# Substitutions in a minibinder against an archaeal DUF473 protein

The starting design was a 63-residue, three-helix minibinder, modelled across a short helix and the neighbouring strands of an archaeal DUF473 domain-containing protein.

Target sequence: MRYVVLSGISQQVLKSLETNKVKTIEIRSPHNFLSALETNVGDVIFLTSTSLEDVRPGTTGIIAKINEKQISMHRMVQRTEDFYEEAEVQMARLQLQMKGHARVRRAECCAIGEATVVDADEMKFFEGR

Starting binder sequence: SIERDIESYKAIILYLYRKYKKAIKEGKSKEVVEFLFRLLKASQNSLRNYVTQPEFRKYWEGF

In silico complex, binder last:
Amino acid sequence: MRYVVLSGISQQVLKSLETNKVKTIEIRSPHNFLSALETNVGDVIFLTSTSLEDVRPGTTGIIAKINEKQISMHRMVQRTEDFYEEAEVQMARLQLQMKGHARVRRAECCAIGEATVVDADEMKFFEGR
Amino acid sequence: SIERDIESYKAIILYLYRKYKKAIKEGKSKEVVEFLFRLLKASQNSLRNYVTQPEFRKYWEGF
């Protein structure tokens, strides 16, 4: 099954999603923001703590459905040598619903500048009965 | 890496620029067009911050 990837997700976030089944995350990194842009509500995506560069066959992670997606701008304070400047920067917020565990079967193109996609197999024994 | 992050920001900007132009061409509402323009500018700001303010790179890590 092909999934858009969120990589470098902390183990604490993954464990919380696994335990609580539903979790909202804030996307800050540019590679994950690009993935968020290219997904829609209802899509199932692959989340891993593995860094983007290291995703390969055998990489494990969580698959989750996007329940809600919000793309927004946040005001951020920038500092120069002479003054502080405020500017809007992009942010994505995703509410995710735990669907199971998966293992990467085939490393798809992890091309620089594109949303990362993997072909992964769902791992049945983590989903319980 | 810094190089991958810069390229990802550039890809985001390009993606949003294309969406913005498409929205204008398809006659989408003023609200939609203005949102895409603001988001494009916000993404340009993010690239600028990432490149010019190395101390903020730690803030961006983790997701």
């Amino acid at each position: 099954m092909r999934y858009v990837v969120l990589s470098g997700i902390s183990q604490q976030v993954l464990k919380s999603l696994e335990t609580n089944k539903v979790k909202t995350i804030e996307i800050r990194s540019p590679h994950n923001f690009l993935s968020a842009l290219e997904t829609n509500v209802g899509d199932v995506i692959f989340l891993t703590s593995t860094s983007l560069e290291d995703v390969r066959p055998g990489t494990t992670g969580i698959i989750a459905k996007i329940n809600e997606k919000q793309i927004s701008m946040h005001r951020m304070v920038q500092r120069t040598e002479d003054f502080y400047e405020e500017a809007e920067v992009q942010m994505a917020r995703l509410q995710l619903q735990m669907k199971g565990h998966a293992r990467v079967r085939r490393a798809e193109c992890c091309a620089i500048g594109e949303a990362t996609v993997v072909d992964a197999d769902e791992m049945k024994f983590f989903e319980g009965r | 890496s810094i190089e991958r992050d810069i390229e990802s920001y550039k890809a985001i900007i390009l993606y949003l620029y294309r969406k913005y132009k498409k929205a204008i061409k398809e006659g989408k509402s003023k609200e939609v067009v203005e949102f895409l323009f603001r988001l494009l500018k916000a993404s340009q700001n993010s690239l600028r911050n990432y490149v010019t303010q190395p101390e903020f790179r730690k803030y961006w890590e983790g997701f």

Binder helix 1 lay along the target helix carrying P30, F33, L34 and L37. Helix 2 crossed the strands, covering target I71 and M73 and making polar contacts with target Q78, E85, E88 and Q90. Helix 3 and the C-terminal tail reached target M76, R28 and S29.

All structures and changes in binding described here were predicted, not measured. Each step made one substitution in the parent sequence, meaning the best design up to that point.

## F63W

Replacing the binder's terminal F63 with tryptophan left predicted binding about the same. The backbone of F63 had hydrogen-bonded to target S29 and N32, whereas W63 only grazed target V13, I25, E26 and R28. Binder F56 also lost contact with target Q78. The contacts did not explain why these losses cost so little. The parent sequence kept F63.

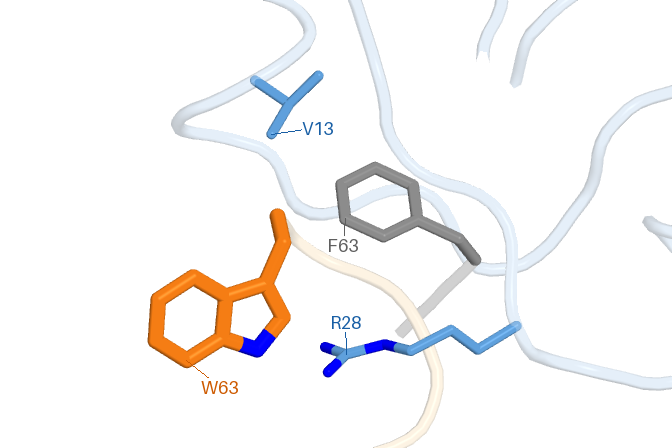
F63W near target V13 and R28, with the old binder laid onto the new pose; the old side chain is gray, the new one orange and target residues blue. Here and below, any dashes link polar atoms that lie close in one sampled model; the text follows the consensus of the predictions, so the two can differ.

## R48A

Predicted binding was essentially unchanged by R48A in helix 2. The arginine had formed a salt bridge with target E85, and alanine made no lasting contact. That charge pair may have contributed little, as is common when water competes for both partners. The substitution was not carried forward.

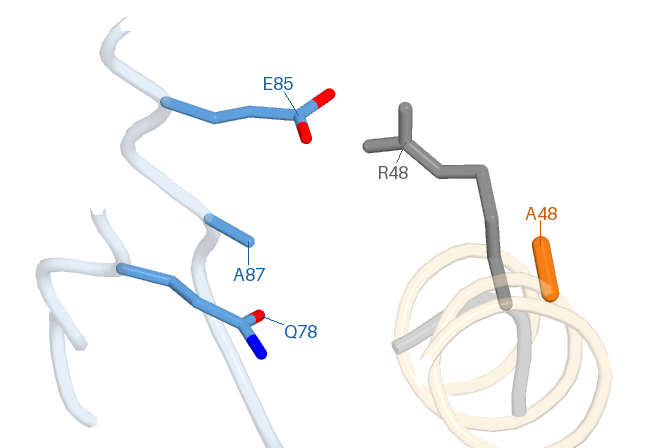
R48A, shown with target Q78, E85 and A87.

## R4Q

R4Q, near the start of helix 1, made no appreciable difference to predicted binding. Arginine had rested against target L52, while glutamine only brushed target E53. The L52 contact therefore seemed dispensable, although R4 stayed in the parent sequence.

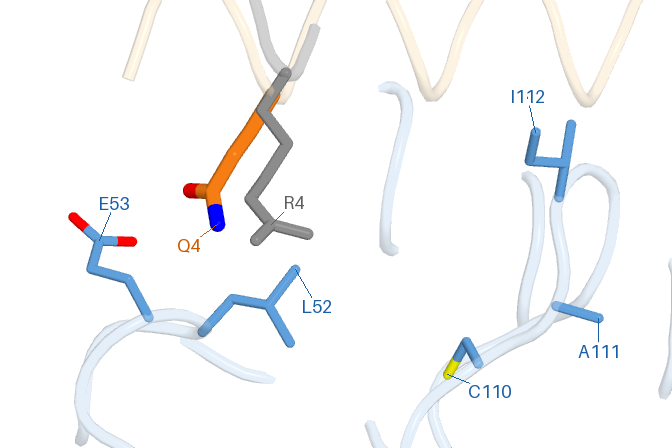
R4Q beside target L52, E53, C110, A111 and I112.

## Q53N

With Q53N, in the loop between helices 2 and 3, predicted binding held level. Glutamine had lightly touched target Q78 and R79, and the shorter asparagine grazed only Q78. Binder F56 again lost its contact with that residue at no evident cost. The parent sequence stayed as it was.

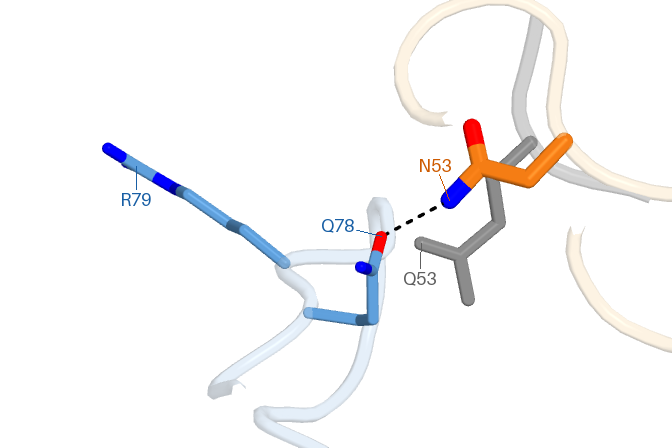
Q53N next to target Q78 and R79.

## I12Y

Predicted binding was far weaker with I12Y. The isoleucine, in helix 1, had nestled among target P30, F33, L34 and L37, a hydrophobic patch well suited to a compact aliphatic side chain. With tyrosine, the binder could not be placed reliably. The larger ring and its hydroxyl probably did not fit between the two helices, and I12 was retained.

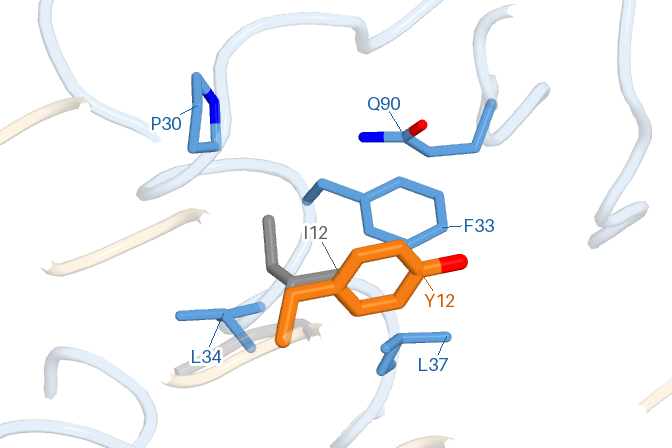
I12Y with target P30, F33, L34, L37 and Q90.

## Q53Y

The loop substitution Q53Y left predicted binding roughly where it had been. Tyrosine gave up the faint contacts with target Q78 and R79, and the pose shifted. Binder F35 gained target I71, binder A42 lost target V89, and hydrogen bonds from binder S1 to target E53 and binder S46 to target Q90 disappeared. It was unclear why so much rearrangement had so little effect. Q53 was kept.

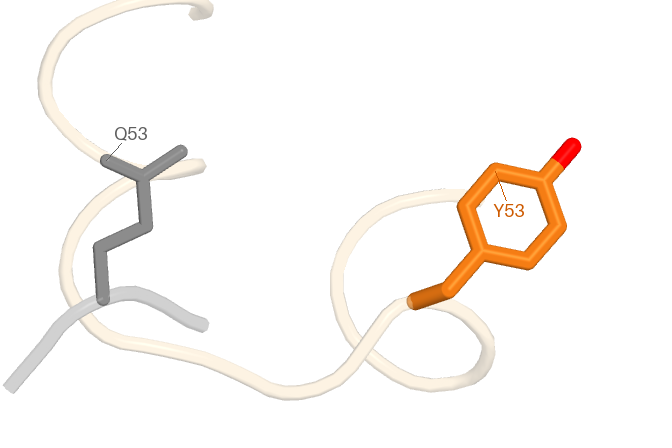
Q53Y, with the old binder laid onto the new pose and no target residue near enough to draw.

## R48Q

R48Q neither strengthened nor weakened predicted binding noticeably. Glutamine lost the salt bridge to target E85 and found no steady partner, while binder L39 gained a contact with target Q90. Together with R48A, this suggested that the interface did not depend on a positive charge here. The substitution was set aside.

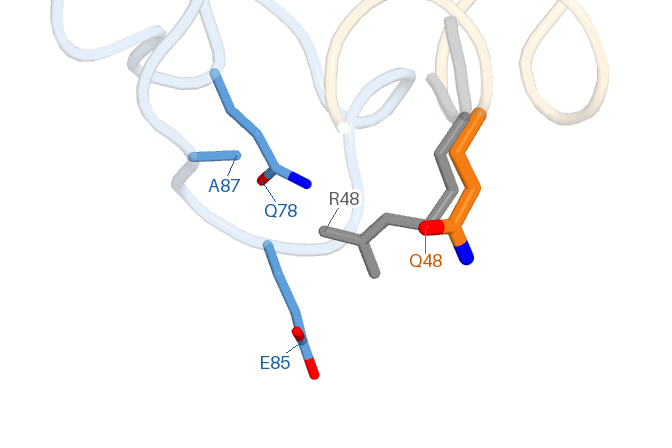
R48Q near target Q78, E85 and A87.

## S43Y

S43Y in helix 2 reduced predicted binding. The serine had made only a glancing contact with target Q90, and the tyrosine variant had no dependable pose. Lack of room for an aromatic ring was a plausible cause, since a position can contribute little and still tolerate little bulk. The parent sequence retained S43.

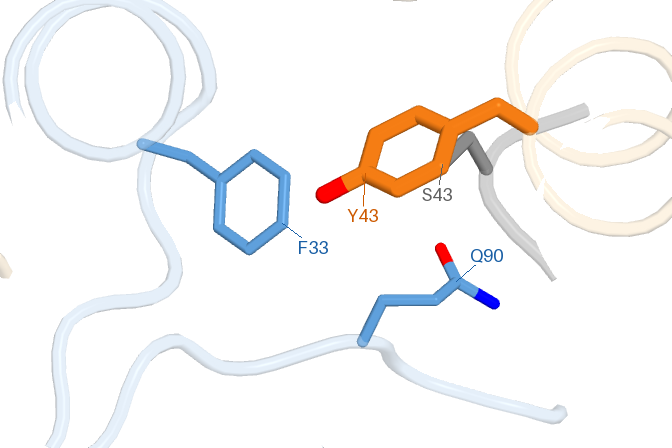
S43Y alongside target F33 and Q90.

## L39D

The L39D variant had much weaker predicted binding and was dropped. Leucine had extended from helix 2 onto target I71 and M73, two nonpolar side chains on the same face of a strand. With aspartate, the binder's placement became uncertain. The substitution likely removed hydrophobic packing and also put a charge where it would be costly to bury.

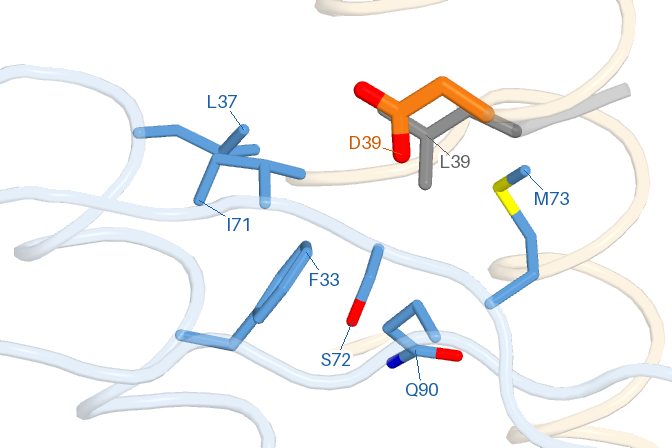
L39D laid onto the earlier design's pose, with target F33, L37, I71, S72, M73 and Q90.

## E61Y

Predicted binding was about the same after E61Y in the binder's tail. Neither glutamate nor tyrosine held a contact with the target, so the added ring apparently had nothing to cover. Elsewhere, binder A42 lost touch with target M73. E61 remained in place.

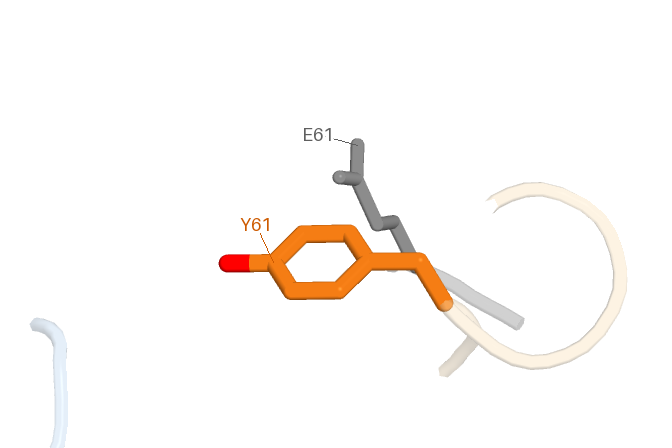
E61Y, with no target residue close enough to be shown.

## F63H

F63H made predicted binding stronger. Histidine kept the backbone hydrogen bonds that phenylalanine had made to target S29 and N32, and added a side-chain hydrogen bond to the backbone of target E26. It also lay against target R28 and bonded to it backbone to backbone, while binder G62 paired similarly with target S10.

A small ring with hydrogen-bonding nitrogens seemed to suit this stretch of target backbone better than phenylalanine or the bulkier tryptophan. The variant became the parent sequence.

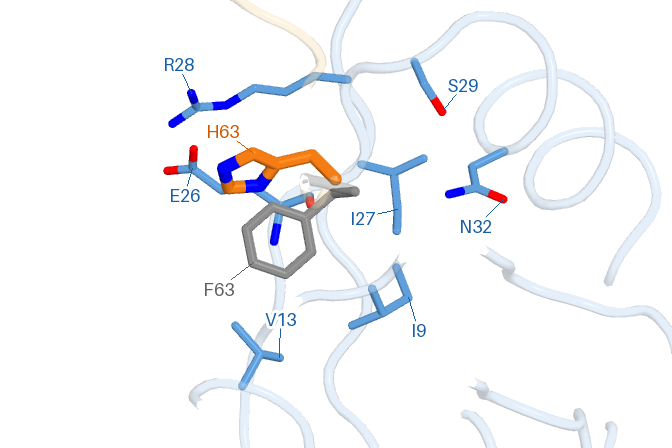
F63H among target I9, V13, E26, I27, R28, S29 and N32.

## I12N

Against the new parent sequence, I12N weakened predicted binding. Asparagine still touched target P30 and hydrogen-bonded to its backbone, but lost isoleucine's contacts with target F33, L34 and L37. Binder A11 also came away from target L34 and G113, and binder D5 from target P30.

New hydrogen bonds from binder Y15 to target E38 and binder N49 to target Q78 did not compensate. Taken with I12Y, this suggested a need for both moderate size and nonpolar character, and I12 stayed.

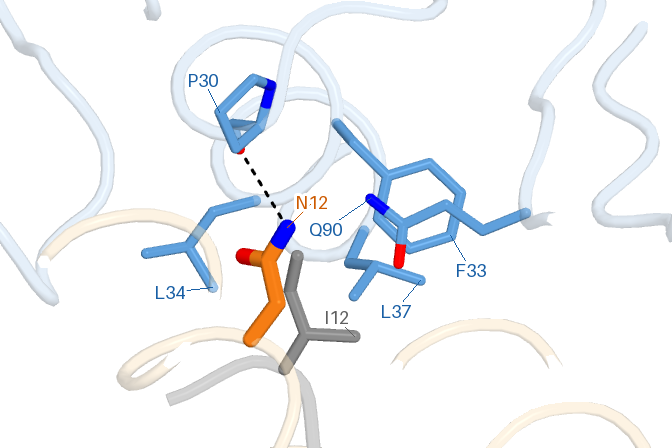
I12N facing target P30, F33, L34, L37 and Q90.

## Q53M

Q53M produced no clear change in predicted binding. Methionine settled against target Q78, whereas glutamine in this parent sequence had skimmed target Q78, R79, T80 and E85. With asparagine, tyrosine and methionine all neutral, this loop position appeared permissive. The substitution was not adopted.

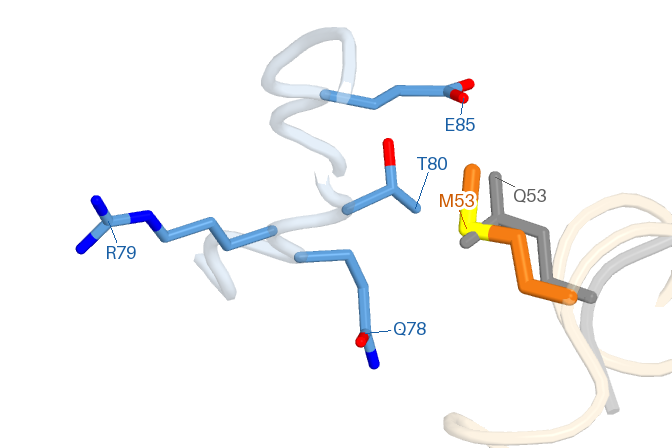
Q53M near target Q78, R79, T80 and E85.

## E7D

Shortening the acidic side chain with E7D left predicted binding effectively unchanged. Both versions of this helix 1 residue leaned on target I112, so the charge and the contact were preserved. The parent sequence kept glutamate.

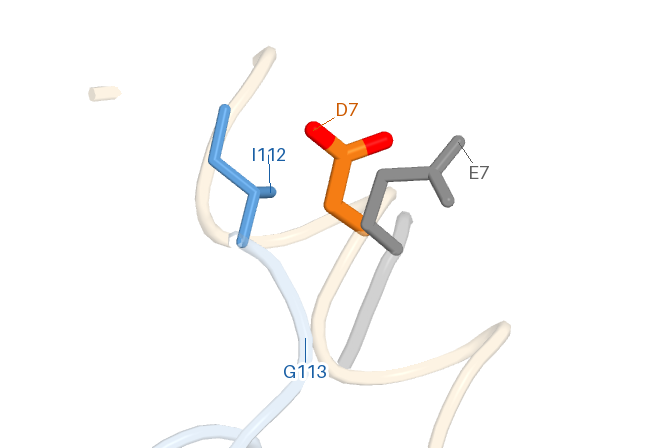
E7D beside target I112 and G113.

## L16F

Predicted binding was far stronger with L16F in helix 1. In the parent sequence, leucine only just reached target L37, while phenylalanine packed against both F33 and L37. Binder I12 gave up its contact with target L37, and binder A42 exchanged target M73 for Q90.

The ring probably filled hydrophobic space that leucine had left open, with target F33 as an aromatic partner. L16F joined F63H in the parent sequence.

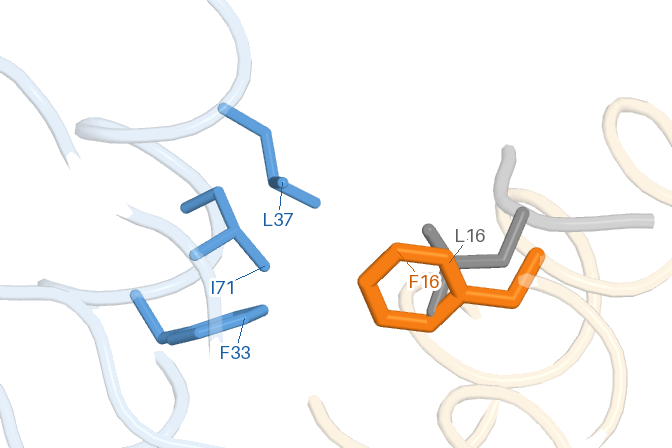
L16F with target F33, L37 and I71.

## W60H

After W60H in helix 3, predicted binding stayed much the same. Histidine preserved tryptophan's contacts with target R28, S29 and P30 and added a hydrogen bond to the R28 backbone. That bond may have offset the smaller ring surface. W60 was retained.

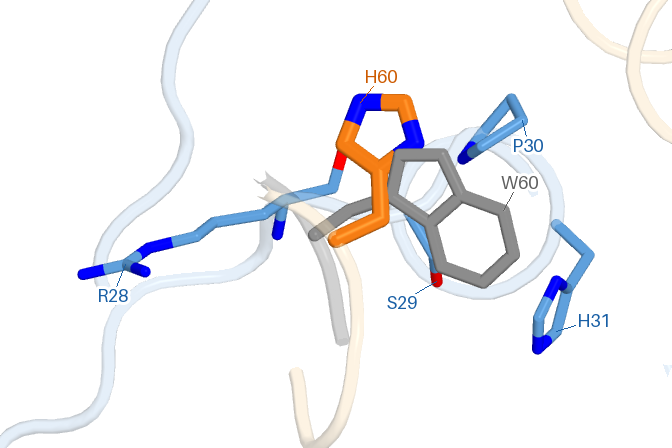
W60H next to target R28, S29, P30 and H31.

## S46T

S46T in helix 2 sharply reduced predicted binding. Serine had sat against target V89 and hydrogen-bonded to target Q90, but threonine made only marginal contact with these and target E88. Binder A42 also lost target V89 and Q90, and binder S1 its hydrogen bond to target E53. Binder I12 and F56 gained target L37 and Q78, respectively.

The extra methyl group may have pushed helix 2 off the strand. Loss of the Q90 hydrogen bond alone seemed an insufficient reason, because Q53Y had lost it without penalty. S46 stayed.

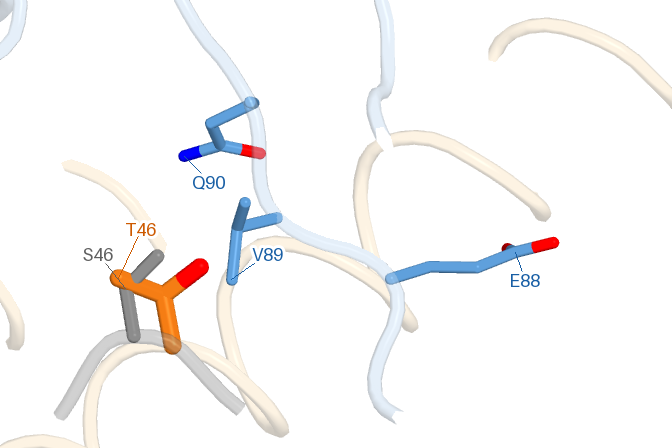
S46T opposite target E88, V89 and Q90.

## N49L

Predicted binding improved with N49L in helix 2. In this parent sequence, asparagine only grazed target V89, while leucine lay loosely among target Q78, E85, A87 and V89. Binder I12 gained target Q90 and binder Y59 gained target V89, while binder S1 lost its bond to target E53 and binder A42 its contact with target Q90.

A nonpolar side chain may have been easier to shield from water than an unpaired amide, though such light contacts did not settle the cause. The substitution was carried forward.

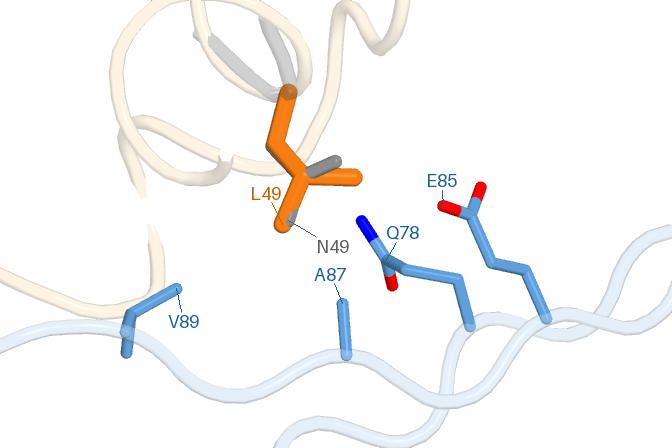
N49L amid target Q78, E85, A87 and V89.

## The final design

The best design was L16F+N49L+F63H. Its predicted binding was far stronger than that of the start, and its interface was modelled with confidence.

Final binder sequence: SIERDIESYKAIILYFYRKYKKAIKEGKSKEVVEFLFRLLKASQNSLRLYVTQPEFRKYWEGH

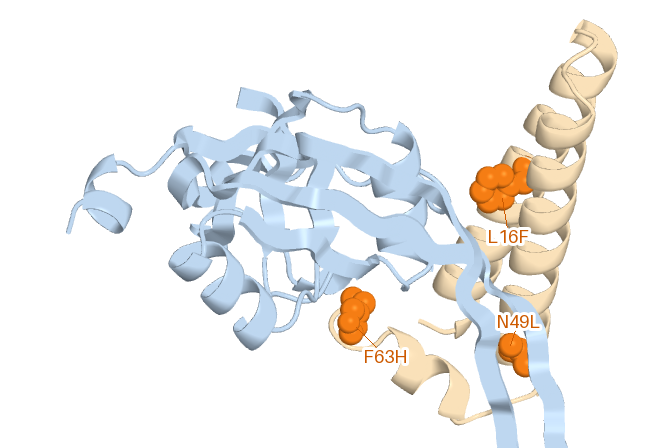
The whole final complex, with the target in pale blue, the binder in pale orange and the L16F+N49L+F63H side chains as orange spheres.

## What the predictions favored

The predictions favored a hydrophobic centre, with binder I12 against target P30, F33 and L34, binder F16 against target F33 and I71, and binder L39 over target I71 and M73. An aromatic ring suited position 16, whereas position 12 did best with a compact aliphatic side chain.

Along helix 2, they favored serine at binder position 46, close to target V89 and Q90, a small residue at 43, and leucine over asparagine at 49. At the tail, they favored histidine at 63, with the binder backbone paired to target S10, R28 and S29. Binder positions 4, 7, 48, 53, 60 and 61 tolerated the substitutions tried.

For predicted binding, the things to avoid in the binder were a bulky ring at 12 or 43, a polar side chain at 12, a negative charge at 39, and even the added methyl of threonine at 46.